Biochemist: How does a small protein grip a site that mixes strand backbone, which needs hydrogen-bond partners, with greasy and charged side chains? Our target is a polymer-forming cytoskeletal protein from Gammaproteobacteria.

The target sequence: MWGKNDKEEEFEVSTKVKESKSVEKNSYLGKTDEQAFIGSTVVIKGEVTAAEDLLVEGSIEGSVHIKNNKLKVGKNGSVSATIEAKTVHVEGRVDGDMDSSELVTIHESGRMTGNIKANRIVLKDGCRFRGHIEMDMDDSKKLSAPAAATTKK

The starting 67-residue minibinder: GPNNHLISINLSEIYKKNGGDKKKAIKDLKKQLKEQEKGVSKKSKKMFQRLAKQIIRDFEKKLKKLD

Structural biologist: All structures and outcomes here are computed, not measured. The binder pairs a short strand with the backbone of target Ile121 and Leu123. Its first helix meets target Met135 and Met137, while its third lies along target Cys127 to Met137. Each trial is compared with the baseline, the best design so far.

Biochemist: What happens with glutamine in place of Asn4, proline in place of Ile9 and threonine in place of Leu11?

Structural biologist: The modelled interface deteriorates sharply. Loop residue 4 loses its hydrogen bond to target Glu108, and first-helix residue 11 leaves target Met137. Proline, lacking an amide hydrogen, breaks the strand pairing with target Ile121, though the swaps' effects cannot be separated.

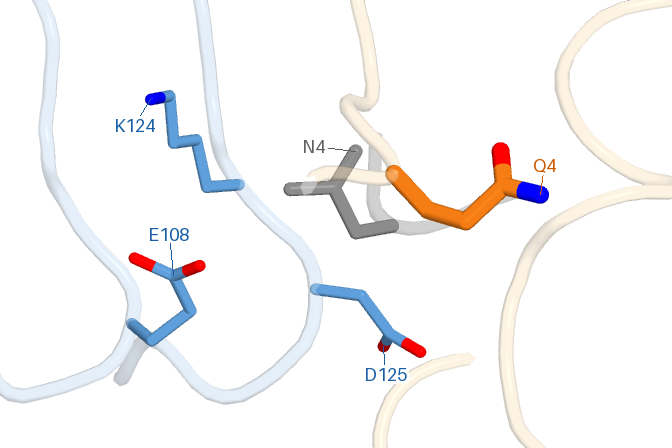
Glutamine (orange) in place of Asn4 (gray), with target Glu108, Lys124 and Asp125 (blue). Dashes in these pictures mark polar contacts in a single prediction; the description keeps to bonds found in a majority of the models.

Biochemist: And leucine in place of Ile9, glutamate in place of Lys43 and methionine in place of Leu51?

Structural biologist: That underperforms in silico. Leu9 preserves the strand contacts. In the third helix, position 43 stays off the target and Met51 adds target Leu123. Binder Asn4 loses its bond to target Glu108, but little else explains the decline.

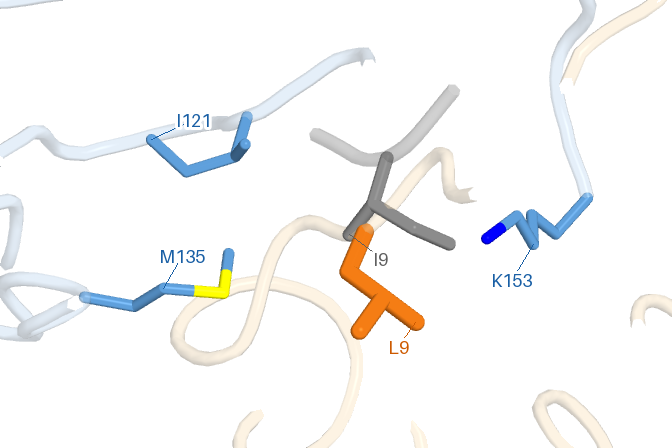
Leucine in place of Ile9, with target Ile121 and Met135.

Biochemist: What about phenylalanine in place of both His5 and Ile9, with asparagine in place of Gln54?

Structural biologist: The calculation strongly disfavors it. Previously, loop residue His5 rested against target Val122 and Lys124, and third-helix Gln54 bonded to the backbone of target Ile133. The variant cannot be placed reliably, so its contacts are unknown.

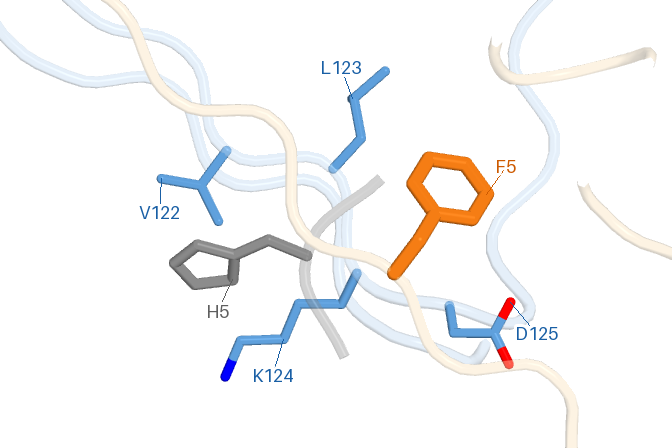
Phenylalanine in place of His5, with target Val122 and Lys124.

Biochemist: Glutamine in place of Tyr15, glutamate in place of Asp58 and alanine in place of Leu66?

Structural biologist: These swaps are expected to reduce affinity. Third-helix Glu58 gains a hydrogen bond to target His132, but first-helix residue 15 loses target Leu143, and residue 66, near the binder's end, loses target Ser140. The smaller side chains may cover too little surface.

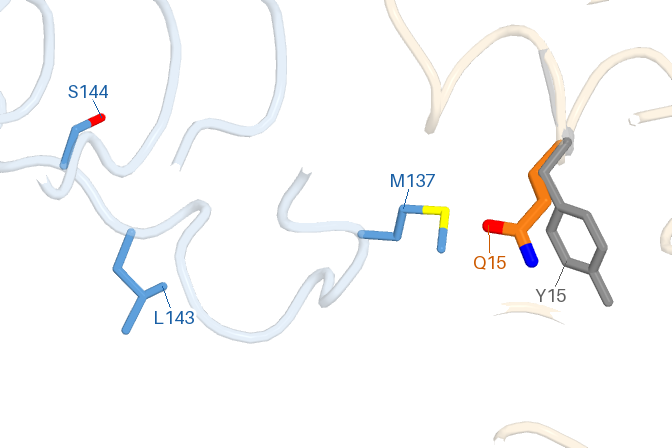
Glutamine in place of Tyr15, with target Met137 and Leu143.

Biochemist: How about valine in place of both Ile9 and Leu11, with tryptophan in place of Leu51?

Structural biologist: It is expected to be a much weaker binder. Trp51 keeps target Phe129 and adds target Leu123 and Ile133, but the shorter Val9 loses target Met135, and binder Ser12 and Ser41 give up hydrogen bonds. Added bulk apparently fails to compensate.

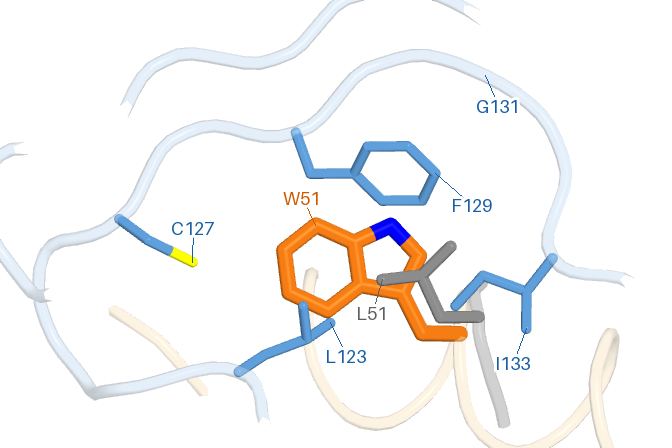
Tryptophan in place of Leu51, with target Leu123, Phe129 and Ile133.

Biochemist: And simply leucine in place of Ile7?

Structural biologist: The modelled interface deteriorates. This strand residue still pairs with and touches target Leu123, but binder Met47 slips off target Cys127. Isoleucine's beta-branched shape may support the strand better.

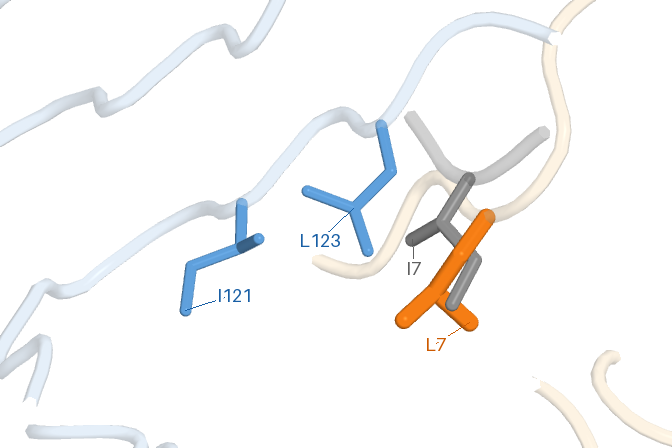
Leucine in place of Ile7, with target Ile121 and Leu123.

Biochemist: What of aspartate in place of Asn4, serine in place of Asp58 and arginine in place of Lys62?

Structural biologist: Predicted binding is about unchanged, and the baseline stays. Asp4 faces a like charge on target Glu108, Ser58 bonds to the backbone of target Met135, and residue 62's salt bridge moves from target Glu134 to Asp136. New bonds to target Asn119 may offset those lost to target Asp125 and Asp138.

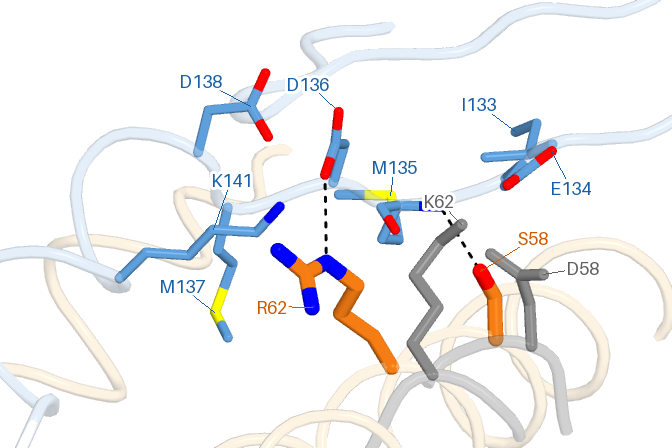
Arginine in place of Lys62 and serine in place of Asp58, with target Glu134, Met135 and Asp136.

Biochemist: Tyrosine in place of Asn4, aspartate in place of Asn10 and histidine in place of Val40?

Structural biologist: This trial underperforms badly in silico. Strand residue Asp10 gains a salt bridge to target Arg120, but Tyr4 forfeits the bond to target Glu108. Loop residue 40 still only grazes target Asp125. The contacts hardly explain so large a drop.

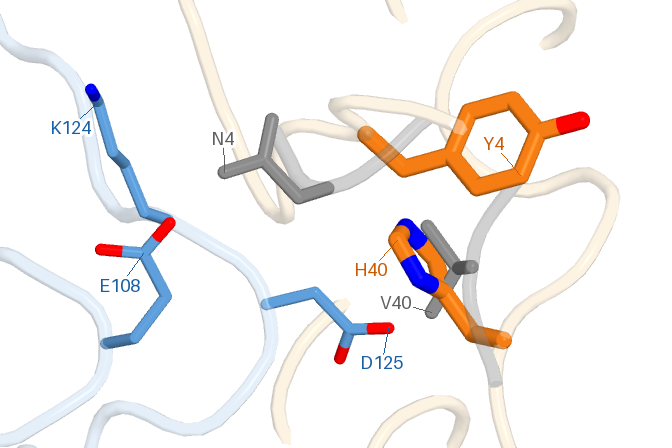
Tyrosine in place of Asn4 and histidine in place of Val40, with target Glu108 and Asp125.

Biochemist: What about threonine in place of both Ser12 and Ser41, with phenylalanine in place of Met47?

Structural biologist: The modelled interface improves, making this the baseline. The binder shifts: first-helix Thr12 trades target Met137 and Asp138 for Asn119 and Met135, while loop residue Thr41 loses its bonds to target Asp125. Third-helix Phe47 keeps target Cys127 and Arg128 but not Phe129. Binder Leu11 now pairs with the backbone of target Asn119, and binder Asp58 bonds to target His132. The longer strand pairing may help, but no single swap can be credited.

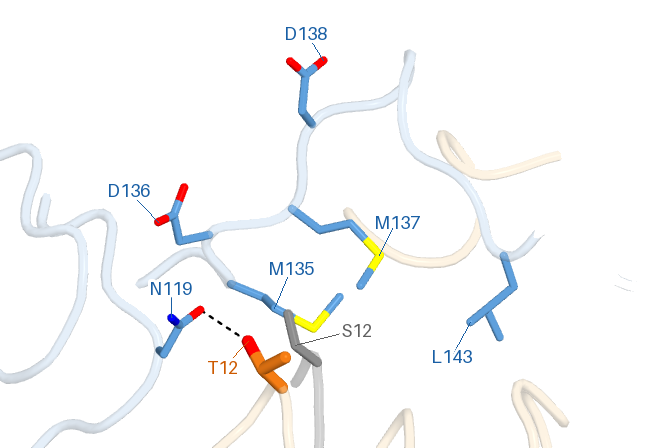
Threonine in place of Ser12, with target Asn119, Met135 and Met137.

Biochemist: Then tryptophan in place of Phe47, with tyrosine in place of both Asp58 and Asp67?

Structural biologist: That is heavily disfavored by the calculation, with no dependable binding arrangement. Larger rings may disrupt Phe47's fit or Asp58's bonds to target His132 and Ile133. Terminal Asp67 had bonded to target Lys142 through its backbone.

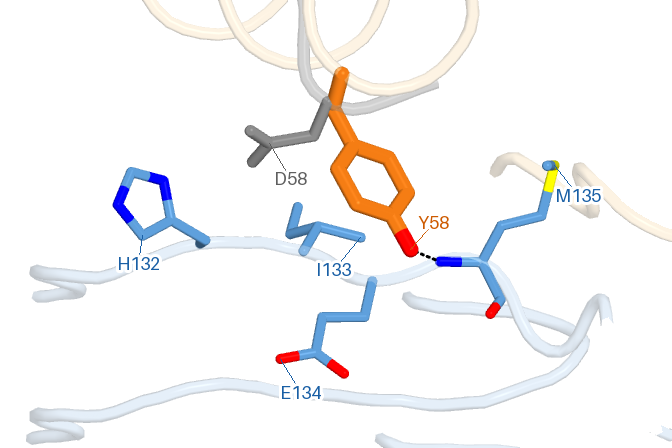
Tyrosine in place of Asp58, with target His132 and Ile133.

Biochemist: Arginine in place of Asn10, serine in place of Thr12 and tryptophan in place of Asp58?

Structural biologist: A much weaker binder is expected, and its placement is uncertain. Arg10 might repel target Arg120, which Asn10 touched, while the other swaps alter the partners of target Asn119 and His132.

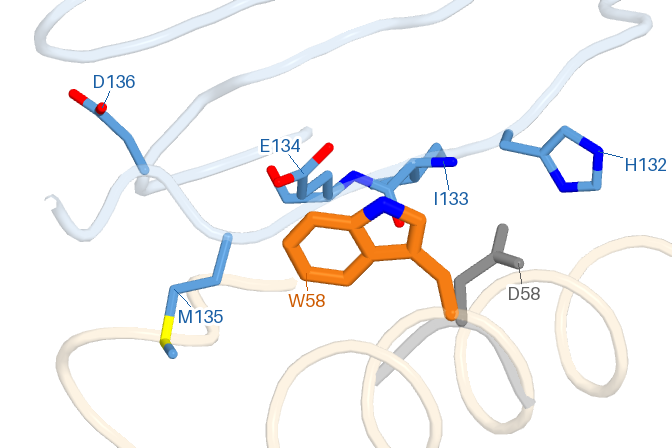
Tryptophan in place of Asp58, overlaid on the baseline pose, with target His132 and Ile133.

Biochemist: What does histidine in place of Asn4 do alone?

Structural biologist: It is expected to reduce affinity. Backbone pairing with target Asp125 survives, but the bond to target Glu108 goes, and binder His5 leaves target Lys124. Since aspartate was tolerated in combination, compact size may matter here alongside hydrogen bonding.

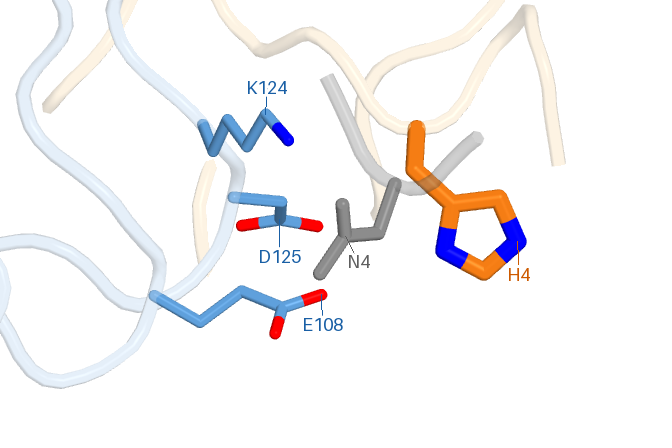
Histidine in place of Asn4, with target Glu108, Lys124 and Asp125.

Biochemist: And phenylalanine in place of Leu66?

Structural biologist: It outperforms the baseline in silico and is carried forward. Leucine lay against target Met137, whereas the ring also reaches target Met135, Asp139 and Lys142. A broad aromatic face plausibly suits the flexible methionines, outweighing contacts lost by binder Lys62 and Asp67.

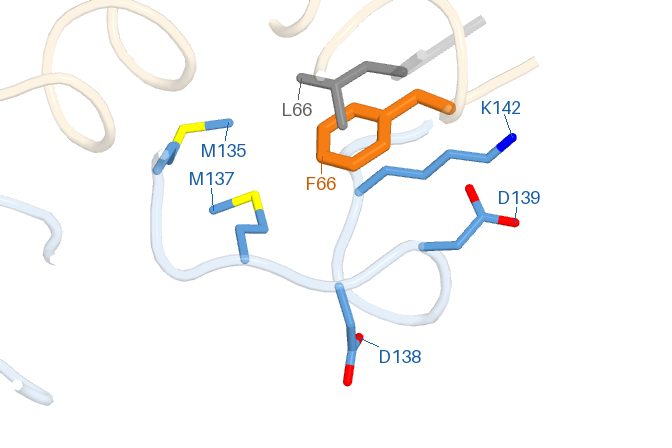
Phenylalanine in place of Leu66, with target Met135, Met137, Asp139 and Lys142.

Biochemist: Threonine in place of Asn10?

Structural biologist: The modelled interface deteriorates greatly, and no trustworthy pose emerges. Asn10 lay against target Arg120, just where the binder's strand gives way to helix. A beta-branched residue may suit that junction poorly.

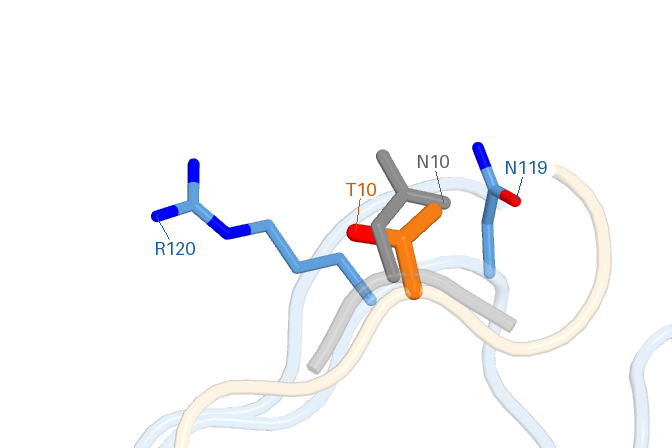
Threonine in place of Asn10, with target Asn119 and Arg120.

Biochemist: How does histidine in place of Ile55 fare?

Structural biologist: The calculation strongly disfavors it and cannot settle on a pose. Third-helix Ile55 nestled against target Ile133, a hydrophobic contact that a polar ring probably cannot reproduce.

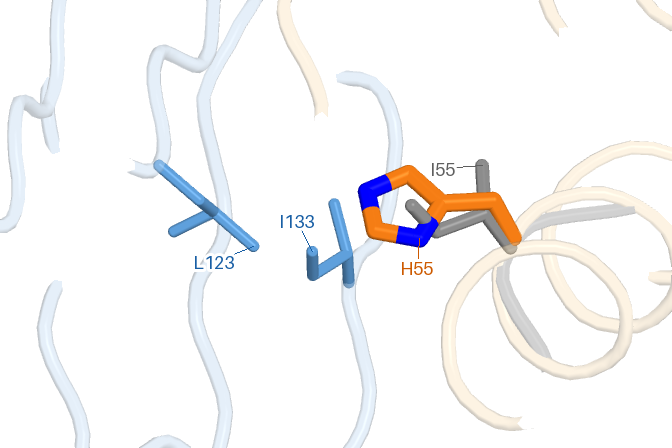
Histidine in place of Ile55, overlaid on the baseline pose, with target Leu123 and Ile133.

Biochemist: Aspartate in place of Ser8?

Structural biologist: Expected affinity is much the same, so the baseline stands. Serine only brushed the target strand, while aspartate touches target Val122 and forms a salt bridge with target Arg120. The cost of stripping water from the charges may cancel the gain.

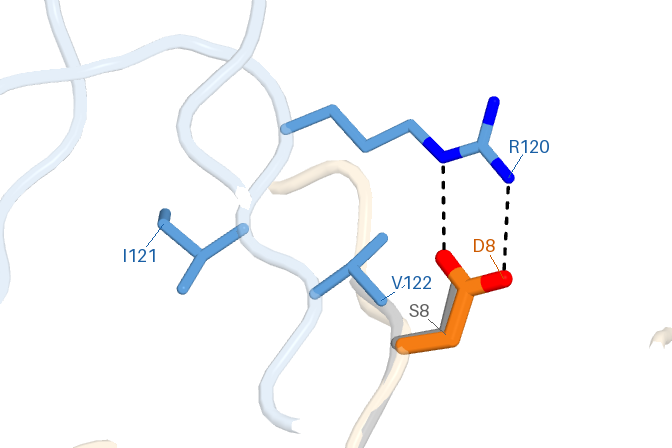
Aspartate in place of Ser8, with target Arg120 and Val122.

Biochemist: What if aspartate in place of Ser8 comes with threonine in place of Asn10 and alanine in place of Val40?

Structural biologist: The combination underperforms severely in silico. The salt bridge forms and Thr10 touches target Asn119 and Arg120, but binder Leu11 loses its pairing with target Asn119. Position 40 makes no lasting contact either way. Thr10 is the likeliest cause, given its effect alone.

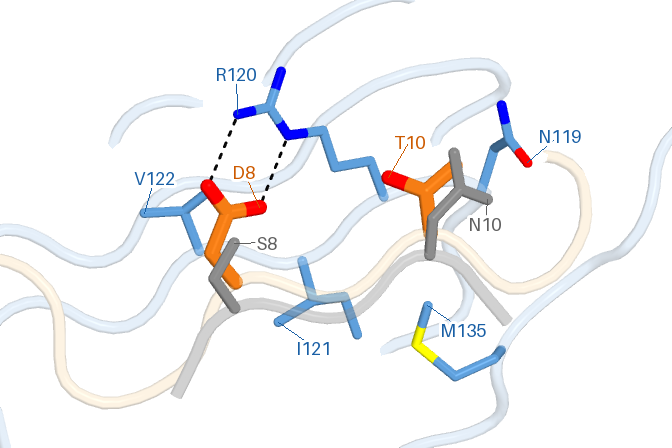
Threonine in place of Asn10 and aspartate in place of Ser8, with target Asn119 and Arg120.

Biochemist: Alanine in place of both Leu6 and Val40, with arginine in place of Lys16?

Structural biologist: Those swaps are expected to reduce affinity greatly. Residue 6 loses its backbone bond to target Leu123, and binder His5 replaces Asn4 in pairing with target Asp125, suggesting that the strand's start slips. Positions 16 and 40 remain peripheral.

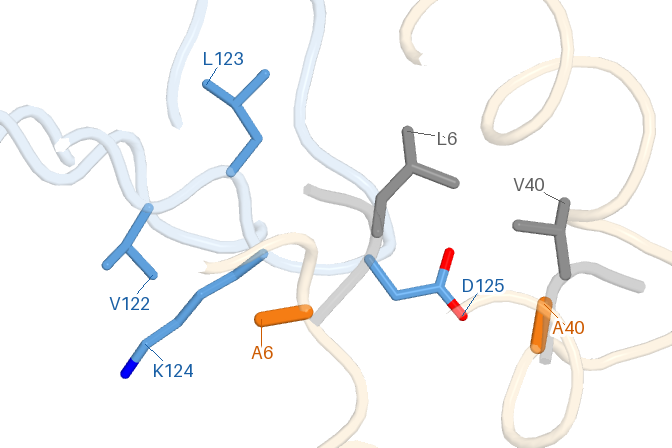
Alanine in place of Leu6 and Val40, with target Leu123, Lys124 and Asp125.

Biochemist: And histidine in place of Arg50, serine in place of Asp58 and arginine in place of Leu63?

Structural biologist: The modelled interface deteriorates steeply. The binder shifts, and residue 58 exchanges its bonds to target His132 and Ile133 for the backbone of target Met135. Positions 50 and 63, in the same helix, lose their faint contacts. Ser58 appeared in a neutral trial earlier, so it cannot simply take the blame.

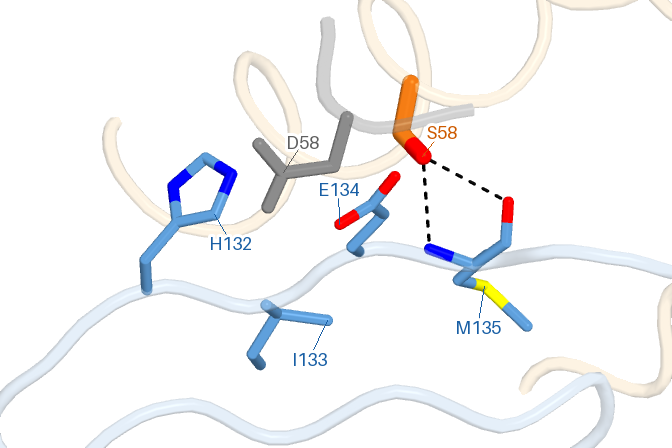
Serine in place of Asp58, with target His132, Ile133 and Met135.

Biochemist: Which design is best overall?

Structural biologist: The one carrying Thr12, Thr41, Phe47 and Phe66, which is expected to be a stronger binder than the start.

Its sequence: GPNNHLISINLTEIYKKNGGDKKKAIKDLKKQLKEQEKGVTKKSKKFFQRLAKQIIRDFEKKLKKFD

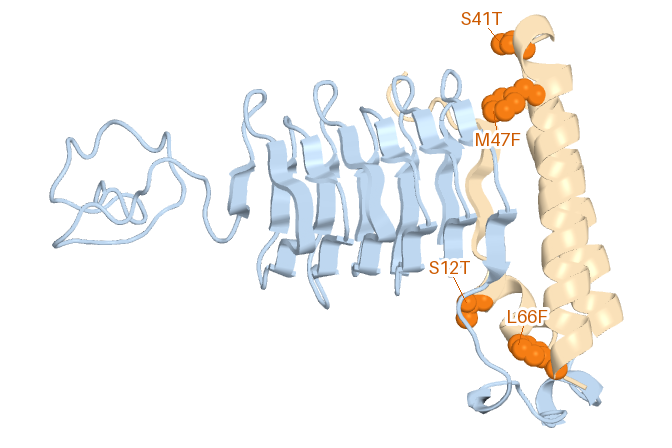
The final complex, with the target pale blue, the binder pale orange and side chains that differ from the start as orange spheres.

Biochemist: So what does this target want from a binder?

Structural biologist: The predictions favor backbone pairing from binder positions 4 to 11 along target Asp125 to Asn119. That stretch does best with compact, polar asparagine at 4, isoleucine at 7 and asparagine at 10. Leu6, Ile9 and Thr12 also look suitable, though that evidence comes from combined swaps.

Along the third helix, they favor hydrophobic side chains at 47, 51 and 55 against target Cys127, Phe129 and Ile133, probably aspartate at 58 for target His132, and phenylalanine at 66 against the target's methionines. They argue against proline in the strand, rings at 4, threonine at 10, histidine at 55 and, less certainly, large aromatics at 58. An extra salt bridge alone brings no clear predicted gain, so preserving strand pairing and hydrophobic fit comes first.